# Substitutions in a nanobody directed at a dual specificity phosphatase

The nanobody covered a largely helical surface of a dual specificity protein phosphatase family protein from Pseudomonadota. Exposed leucines and an alanine formed a nonpolar patch there, accompanied by proline-containing loops and many charged side chains. All structures and binding outcomes below were computational estimates, and none was measured.

Target sequence: MARKSRNYVVGNTPAWVRRTVGRPITYLDMVVVDHGVFRLFYLNRHRLSEGAWRSAQPAPHHFRRFAREGIRTIVNLRGAHPSGSFWLEQRACARYGLKLVNFKISSRSPPQPEEIKAARALFDKVEYPILMHCKSGADRAGLMSVLYRIFREGAPVEEARKQLSIRYGHIRQADTGILDYFFDRYLADNLRQPMAFADWIESVYDPKELKRSFHAKGWANRVVNGILRRE

Starting nanobody: QWQLVESGGGLVQAGGSLRLSCTASGFTVSDYVMAWYRQTAGNEREWVAFIARSGLIDYAKSVKGRFTISRDNAKNTVYLQMNSLKPEDTAVYYCATANQRRSDEPPIIYWGQGTPVTVSS

Modelled complex:
Amino acid sequence: MARKSRNYVVGNTPAWVRRTVGRPITYLDMVVVDHGVFRLFYLNRHRLSEGAWRSAQPAPHHFRRFAREGIRTIVNLRGAHPSGSFWLEQRACARYGLKLVNFKISSRSPPQPEEIKAARALFDKVEYPILMHCKSGADRAGLMSVLYRIFREGAPVEEARKQLSIRYGHIRQADTGILDYFFDRYLADNLRQPMAFADWIESVYDPKELKRSFHAKGWANRVVNGILRRE
Amino acid sequence: QWQLVESGGGLVQAGGSLRLSCTASGFTVSDYVMAWYRQTAGNEREWVAFIARSGLIDYAKSVKGRFTISRDNAKNTVYLQMNSLKPEDTAVYYCATANQRRSDEPPIIYWGQGTPVTVSS
């Protein structure tokens, strides 16, 4: 299921294949390559607020339901990419009158200040109600859900960050734990120099330092504990 | 209301050990960043260590390798195990946390009353 195989199949498929067999091939690509079997039965869908939802990657039939429920905007946190799930999503959104916004973010690297500022601007401009999704609904959807609660609701960071939890499938012990460390860094820095979240992003936060310290401190602590755990 | 109560301070010979406790009420310690600070007369409070919600821990360079921060969620308590104590470690030790009402405001810092530690030569 390499990304090159998906890119080649979807992005470079001849027109006659798309006209004749494109929909079945694209749907099979979504199910097999993108692990869409779980999404047929489990959407990891949760309500954030009266006007906002989070989920895993929807299947085509989910978009019809979203439109009937009054959802206006779909926020695709995987971004535009040549895959079966995106092609079907794009088509379904067009068919059912849903606005599709592609907003690519990472959950395995430090959030960039420009991504955070762009997320804030997005929440101010989209037509509500919205549904935000990624692949699993856990990490990228979790991060954006935290930022939604911060920027739209003014929620305290300690409360908002609960959107990154095992309840939604987020595992803080994995590489995505850098997202937990990001919010931990803000909260720890606030004990030394209190400031609002947006001010900290602009004046203090350094994503390169976050990445370096996450690996050095977290790895060093885990290595020591890992050696002891082998007992 | 949120309260932090430190205990375990006292007089100890250089090279000795002490364990400080910080018991919280009004909130759950595992949900917040908890920190230890210390202060000598006439100086600003100096950060010593923190433990974050994720379990991430960090120490000031002056105490790294000698001090260990930990927490016991069942007792709603944070500890500072201080080993190989030096006269320079003599200070009043404070437990601290922050409560943020809104993300667009700075948090309010909550301090305990402090527990004095004296390390004699």
């Amino acid at each position: 299921m390499a990304r090159k195989s998906r890119n080649y199949v979807v992005g470079n498929t001849p027109a006659w294949v798309r006209r004749t067999v494109g929909r079945p091939i694209t749907y099979l690509d979504m199910v097999v390559v993108d692990h869409g079997v779980f999404r047929l039965f489990y959407l990891n869908r949760h309500r954030l607020s009266e006007g906002a939802w989070r989920s895993a990657q929807p299947a085509p039939h989910h978009f019809r339901r979203f439109a009937r429920e009054g959802i206006r905007t779909i926020v695709n946190l995987r971004g535009a990419h040549p895959s079966g799930s995106f092609w079907l999503e794009q088509r379904a959104c067009a068919r059912y009158g849903l606005k599709l916004v592609n907003f690519k973010i990472s959950s395995r690297s430090p959030p960039q200040p420009e991504e955070i500022k762009a997320a804030r601007a997005l929440f101010d401009k989209v037509e509500y109600p919205i549904l935000m999704h990624c692949k699993s609904g856990a990490d990228r959807a979790g991060l954006m859900s935290v930022l939604y609660r911060i920027f739209r609701e003014g929620a305290p960071v300690e409360e908002a960050r609960k959107q990154l939890s095992i309840r939604y499938g987020h595992i803080r012990q994995a590489d995505t734990g850098i997202l937990d460390y990001f919010f931990d860094r803000y909260l720890a820095d606030n004990l030394r120099q209190p400031m609002a979240f947006a001010d900290w992003i602009e004046s203090v936060y350094d994503p390169k330092e976050l990445k370096r310290s996450f690996h050095a401190k977290g790895w060093a602590n885990r290595v020591v504990n890992g050696i002891l755990r082998r007992e | 209301q949120w309260q932090l109560v430190e205990s375990g301070g006292g007089l100890v010979q250089a090279g000795g050990s002490l364990r400080l406790s910080c018991t919280a009420s009004g909130f759950t310690v595992s949900d917040y960043v908890m920190a230890w600070y210390r202060q000598t007369a006439g100086n600003e409070r100096e950060w010593v260590a923190f433990i974050a919600r994720s379990g991430l821990i960090d120490y000031a360079k002056s105490v790294k390798g000698r001090f260990t921060i930990s927490r016991d969620n069942a007792k709603n308590t944070v500890y500072l195990q201080m080993n190989s104590l030096k006269p320079e470690d003599t200070a009043v030790y404070y437990c601290a946390t922050a409560n943020q009402r809104r993300s667009d405001e700075p948090p309010i810092i909550y301090w305990g009353q402090g527990t004095p530690v004296t390390v004699s030569s």

Residues were numbered sequentially along each chain, without an antibody scheme. Initially, the binder's CDR1 touched target Glu158 and Leu187, CDR2 lay near target Arg161, Arg172 and Asp184, and CDR3 covered target Leu191 and nearby loops. Each variant was made by substitution in the best binder so far, the incumbent, and compared with it.

## Asp104→Ile and Pro107→Leu

With Asp104→Ile and Pro107→Leu, the modelled interface deteriorated sharply, and the starting design was retained. Position 104 only grazed target Ala196 in either form. Pro107 had rested against target Asn190 and Pro194, whereas leucine exchanged the Pro194 contact for Leu187. Binder Ser103 also lost a hydrogen bond to the target Ala155 backbone. Proline may have held CDR3 in shape, although neither substitution was tested alone.

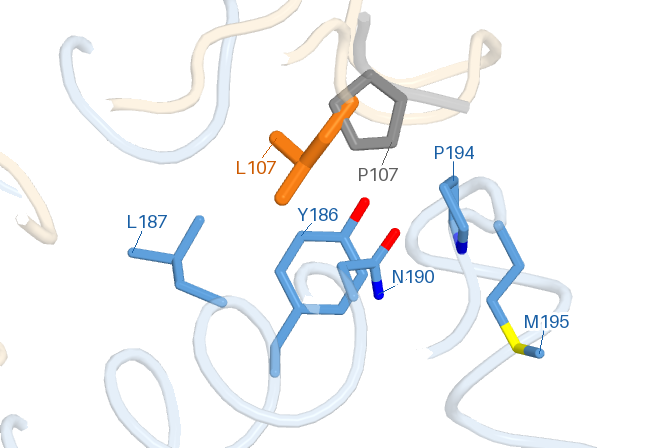
Pro107→Leu is shown with the old side chain gray, the new one orange and target residues, including Leu187, Asn190 and Pro194, blue. Dashes in these pictures mark polar contacts in a single prediction; a bond that most other predictions lack is treated as absent in the text.

## Ser54→Glu

Ser54→Glu scored about level with the incumbent and was not kept. In CDR2, glutamate formed a salt bridge with target Arg172 but gave up serine's hydrogen bond to target Asp184. The gain and loss may have cancelled.

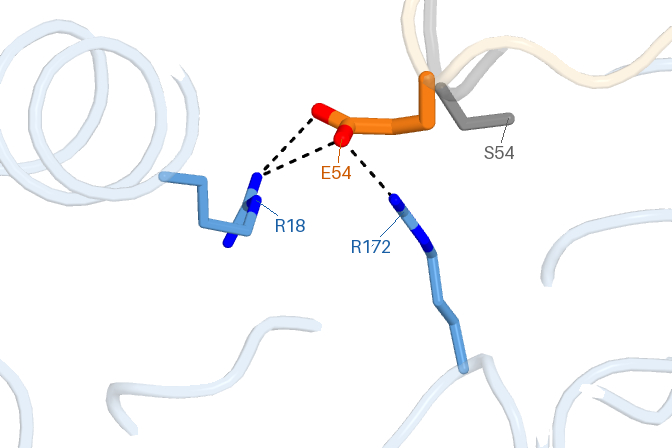
Ser54→Glu is shown near target Arg18 and Arg172, with the old binder superimposed on the new pose.

## Arg53→Pro

The calculation favored Arg53→Pro, which entered the incumbent. Arg53 in CDR2 had pressed against target Arg161, placing like charges together, while proline only brushed this region. Relief of that repulsion was a plausible explanation. Elsewhere, binder Asp31 gained a salt bridge with target Lys162, and binder Leu56 reached target Trp219 and Arg222, although framework Tyr37 lost its hydrogen bond to the target Leu191 backbone.

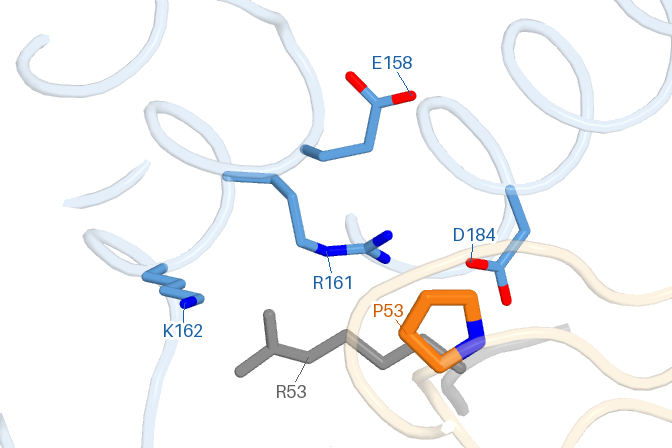
Arg53→Pro is shown among target Glu158, Arg161, Lys162 and Asp184.

## Glu105→Arg

Glu105→Arg left the prediction essentially unchanged and was set aside. Both side chains made only glancing contact with target Met195 and Ala196, so this CDR3 charge reversal apparently had little to act on.

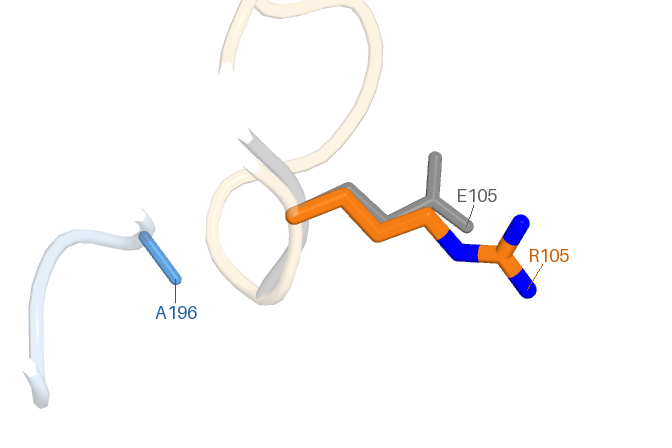
Glu105→Arg is shown beside target Ala196.

## Pro106→Ala

The Pro106→Ala variant came out about even in the prediction, and the incumbent stood. Alanine preserved the packing against target Pro194 and Met195, suggesting that the proline ring was dispensable at this CDR3 position.

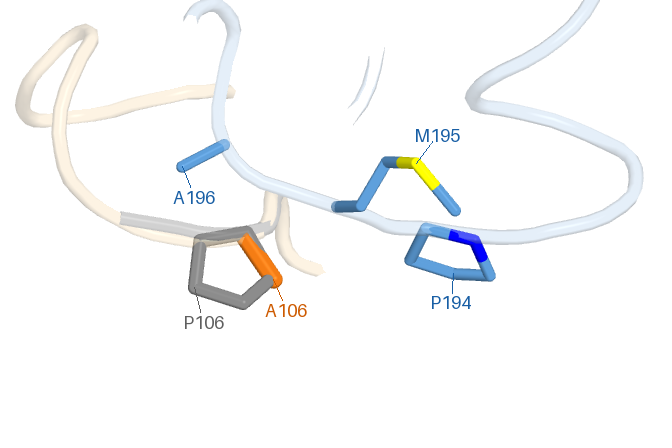
Pro106→Ala is shown against target Pro194, Met195 and Ala196.

## Arg101→Glu and Arg102→Tyr

Together, Arg101→Glu and Arg102→Tyr scored below the incumbent and were dropped. Both CDR3 positions merely skirted the target loop around Gly154, before and after. More distant contacts disappeared, including that of binder Leu56 with target Arg222. Replacing two positive charges with a negative one near target Glu153 may have been unfavorable, but the direct contacts offered no clear explanation.

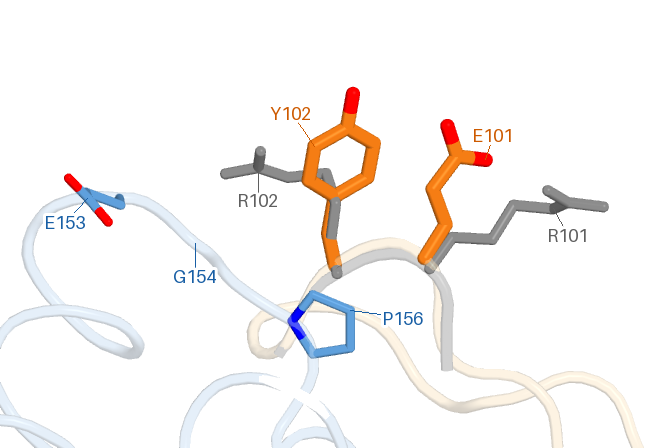
Arg101→Glu and Arg102→Tyr are shown near target Glu153, Gly154 and Pro156.

## Tyr32→Trp and Arg102→Thr

Combining Tyr32→Trp with Arg102→Thr made the nanobody much less likely to bind, by the model, and neither was kept. Tryptophan retained the CDR1 contact with target Glu158, and threonine added a hydrogen bond to the target Gly154 backbone. However, the pose shifted, binder Asp31 lost its salt bridge, and binder Leu56 left target Trp219 and Arg222. The bulkier ring might have displaced the binder, but its effect could not be separated from threonine's.

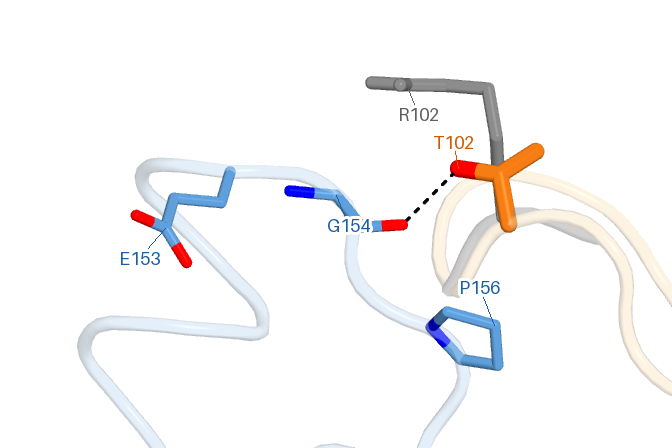
Arg102→Thr is shown beside target Glu153, Gly154 and Pro156.

## Phe50→Tyr

Phe50→Tyr was neither favored nor disfavored by the calculation, so phenylalanine stayed in CDR2. Either ring lay against target Ala188, and the added hydroxyl found no hydrogen-bonding partner on the target.

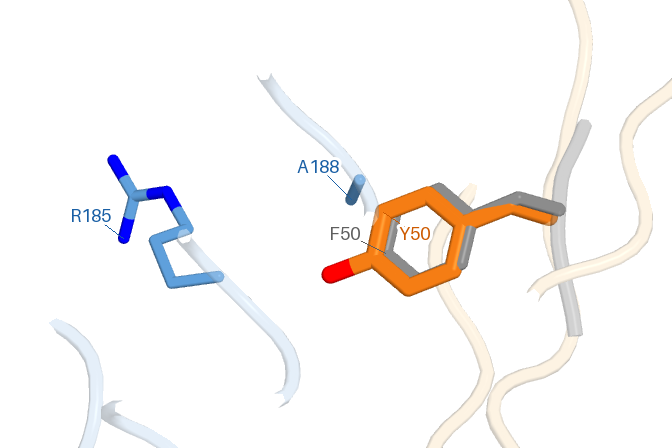
Phe50→Tyr is shown with target Arg185 and Ala188.

## Pro106→Met

With Pro106→Met, the modelled interface improved, and this variant became the incumbent. Methionine packed against target Pro194 but no longer against Met195, so local contacts did not explain the gain. In CDR2, binder Pro53 settled against target Leu187, and binder Ser54 rearranged its hydrogen bonds, gaining one to target Arg161. Because alanine had been neutral here, removing proline seemed insufficient; the longer, flexible side chain may have let the binder seat differently.

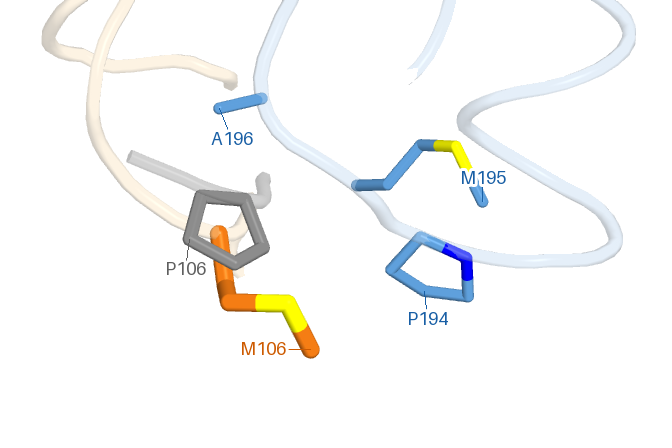
Pro106→Met is shown alongside target Pro194, Met195 and Ala196.

## Ser54→Glu and Asp58→Trp

The pairing of Ser54→Glu and Asp58→Trp came out behind in the prediction and was discarded. Glutamate again paired with target Arg172, but now also sat near the like charge of target Asp180. Tryptophan touched target Arg230 at the cost of the salt bridge between binder Asp58 and target Lys217. Glutamate's earlier neutrality pointed toward the lost bridge, although acidic crowding could also have contributed.

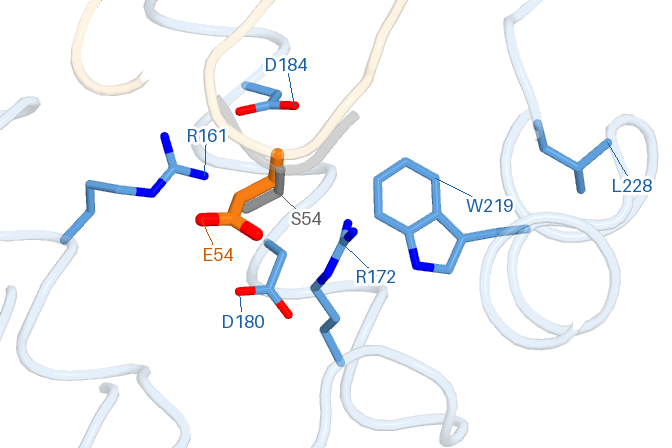
Ser54→Glu is shown among target residues including Arg161, Arg172, Asp180 and Asp184.

## Arg101→Lys and Met106→Pro

Arg101→Lys with the reversion Met106→Pro was disfavored by the calculation, leaving the incumbent in place. Lysine, like arginine, scarcely touched target Gly154 and Pro156. Proline regained target Met195, while the CDR2 contacts with target Leu187 and Arg161 that had accompanied methionine disappeared. This was consistent with undoing the earlier gain, but lysine could also have been responsible.

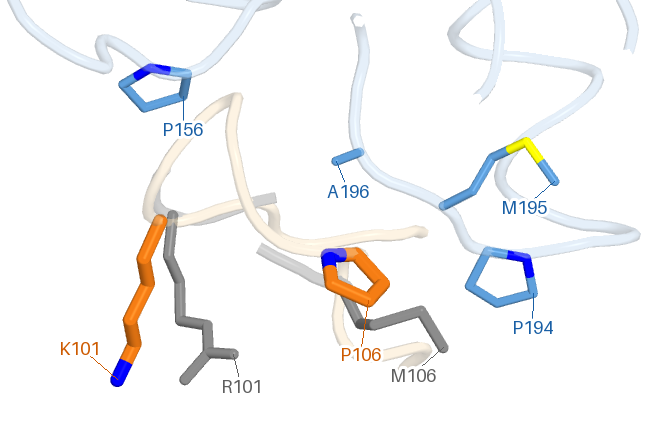
Met106→Pro and Arg101→Lys are shown with target Pro156, Pro194, Met195 and Ala196.

## Arg101→Lys

Alone, Arg101→Lys also scored below the incumbent and was rejected. Its marginal contacts were unchanged and did not account for the result. Elsewhere, binder Gln100 lost its packing against target Pro156, and binder Ser54 and Leu56 lost hydrogen bonds to target Arg161 and Asp184, respectively. Arginine may have supported the pose indirectly, and the preceding decline could therefore not be assigned to proline alone.

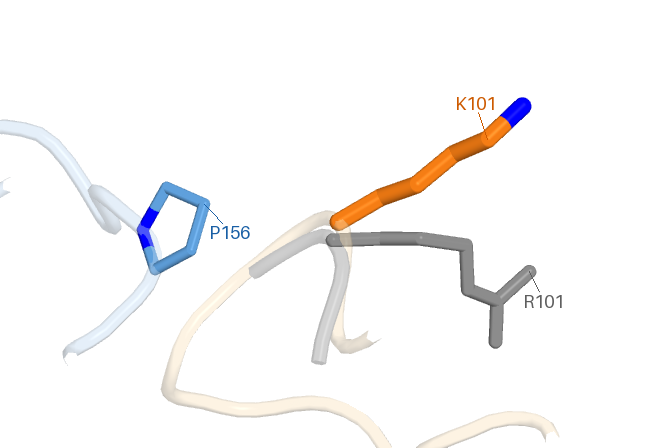
Arg101→Lys is shown next to target Pro156.

## Asp31→Lys and Thr97→Ile

Asp31→Lys and Thr97→Ile together fell far behind in the prediction and were not carried forward. Lysine abolished the CDR1 salt bridge with target Lys162 and only grazed target Glu158. Position 97 in CDR3 had little contact with target Leu191 in either form. The charge reversal beside a target lysine was the likelier cause, though it was not isolated.

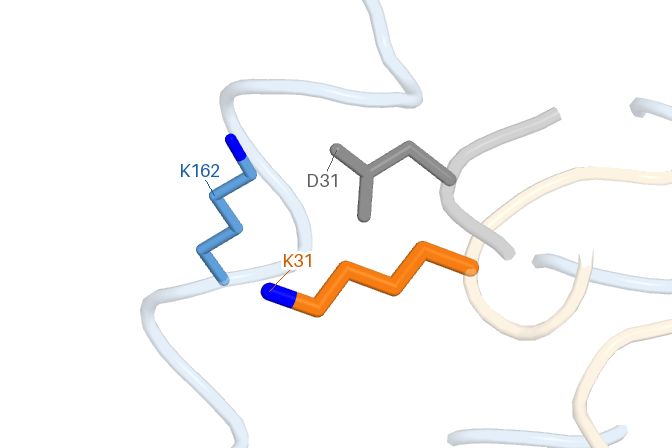
Asp31→Lys is shown near target Lys162.

## Leu56→Trp

Leu56→Trp made no appreciable difference to the prediction, and leucine was retained. The larger CDR2 side chain still met target Tyr181 and Asp184 and spread onto Arg185, Ala188, Trp219 and Arg222, but left Lys217. Binder Trp47 and Pro53 meanwhile lost their packing against target Arg192 and Leu187, respectively. These losses may have offset the broader coverage.

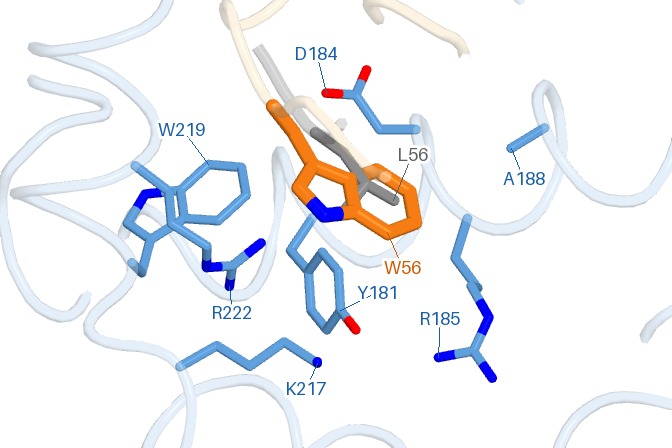
Leu56→Trp is shown among target residues including Tyr181, Asp184, Lys217 and Trp219.

## Ser54→Ala and Glu105→Arg

Ser54→Ala with Glu105→Arg was more likely to bind, by the model, and both were adopted. Alanine surrendered serine's hydrogen bonds to target Arg161 and Arg172, packed against target Arg172 and Asp180, and kept the backbone hydrogen bond to target Asp184. Binder Arg105 remained peripheral. Its earlier neutrality suggested a role for alanine, perhaps because a methyl group costs less to desolvate than a hydroxyl, but alanine was never tested alone.

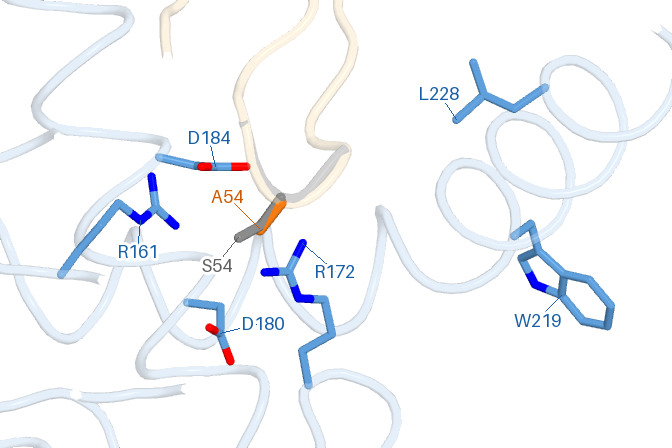
Ser54→Ala is shown with target residues including Arg161, Arg172, Asp180 and Asp184.

## Arg53→Pro, Ser54→Ala, Glu105→Arg and Pro106→Met combined

The best design overall carried these four substitutions. It scored far above the starting nanobody, and its interface was predicted with confidence.

Final nanobody: QWQLVESGGGLVQAGGSLRLSCTASGFTVSDYVMAWYRQTAGNEREWVAFIAPAGLIDYAKSVKGRFTISRDNAKNTVYLQMNSLKPEDTAVYYCATANQRRSDRMPIIYWGQGTPVTVSS

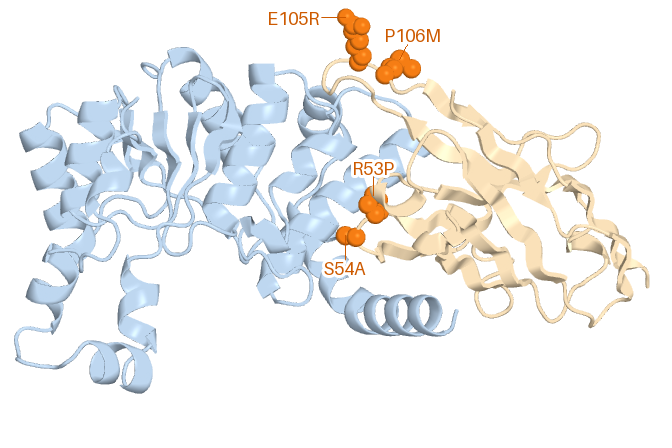
The whole final complex is shown with the target pale blue, the binder pale orange and side chains that differ from the start as orange spheres.

The predictions favored a binder that covered target Leu187, Ala188, Leu191 and Pro194 with nonpolar side chains, supplied here by Val33, Phe50, Pro53, Ala98, Met106, Pro107 and Ile109. Binder Gln100 and Ser103, which were never varied, hydrogen-bonded to the target backbone, while the CDR2 backbone engaged target Asp184. Acidic side chains at binder positions 31 and 58 complemented target Lys162 and Lys217.

Beside the charged cluster around target Arg161, the calculation preferred compact, uncharged residues at binder positions 53 and 54. It also preferred methionine at 106 and, despite little direct contact, arginine at 101. Larger side chains at 50 and 56 brought no predicted benefit. The features to avoid, by the model, were a positive charge facing target Arg161 and, on the weaker evidence of paired substitutions, loss of either salt bridge or replacement of binder Tyr32, Arg102 or Pro107.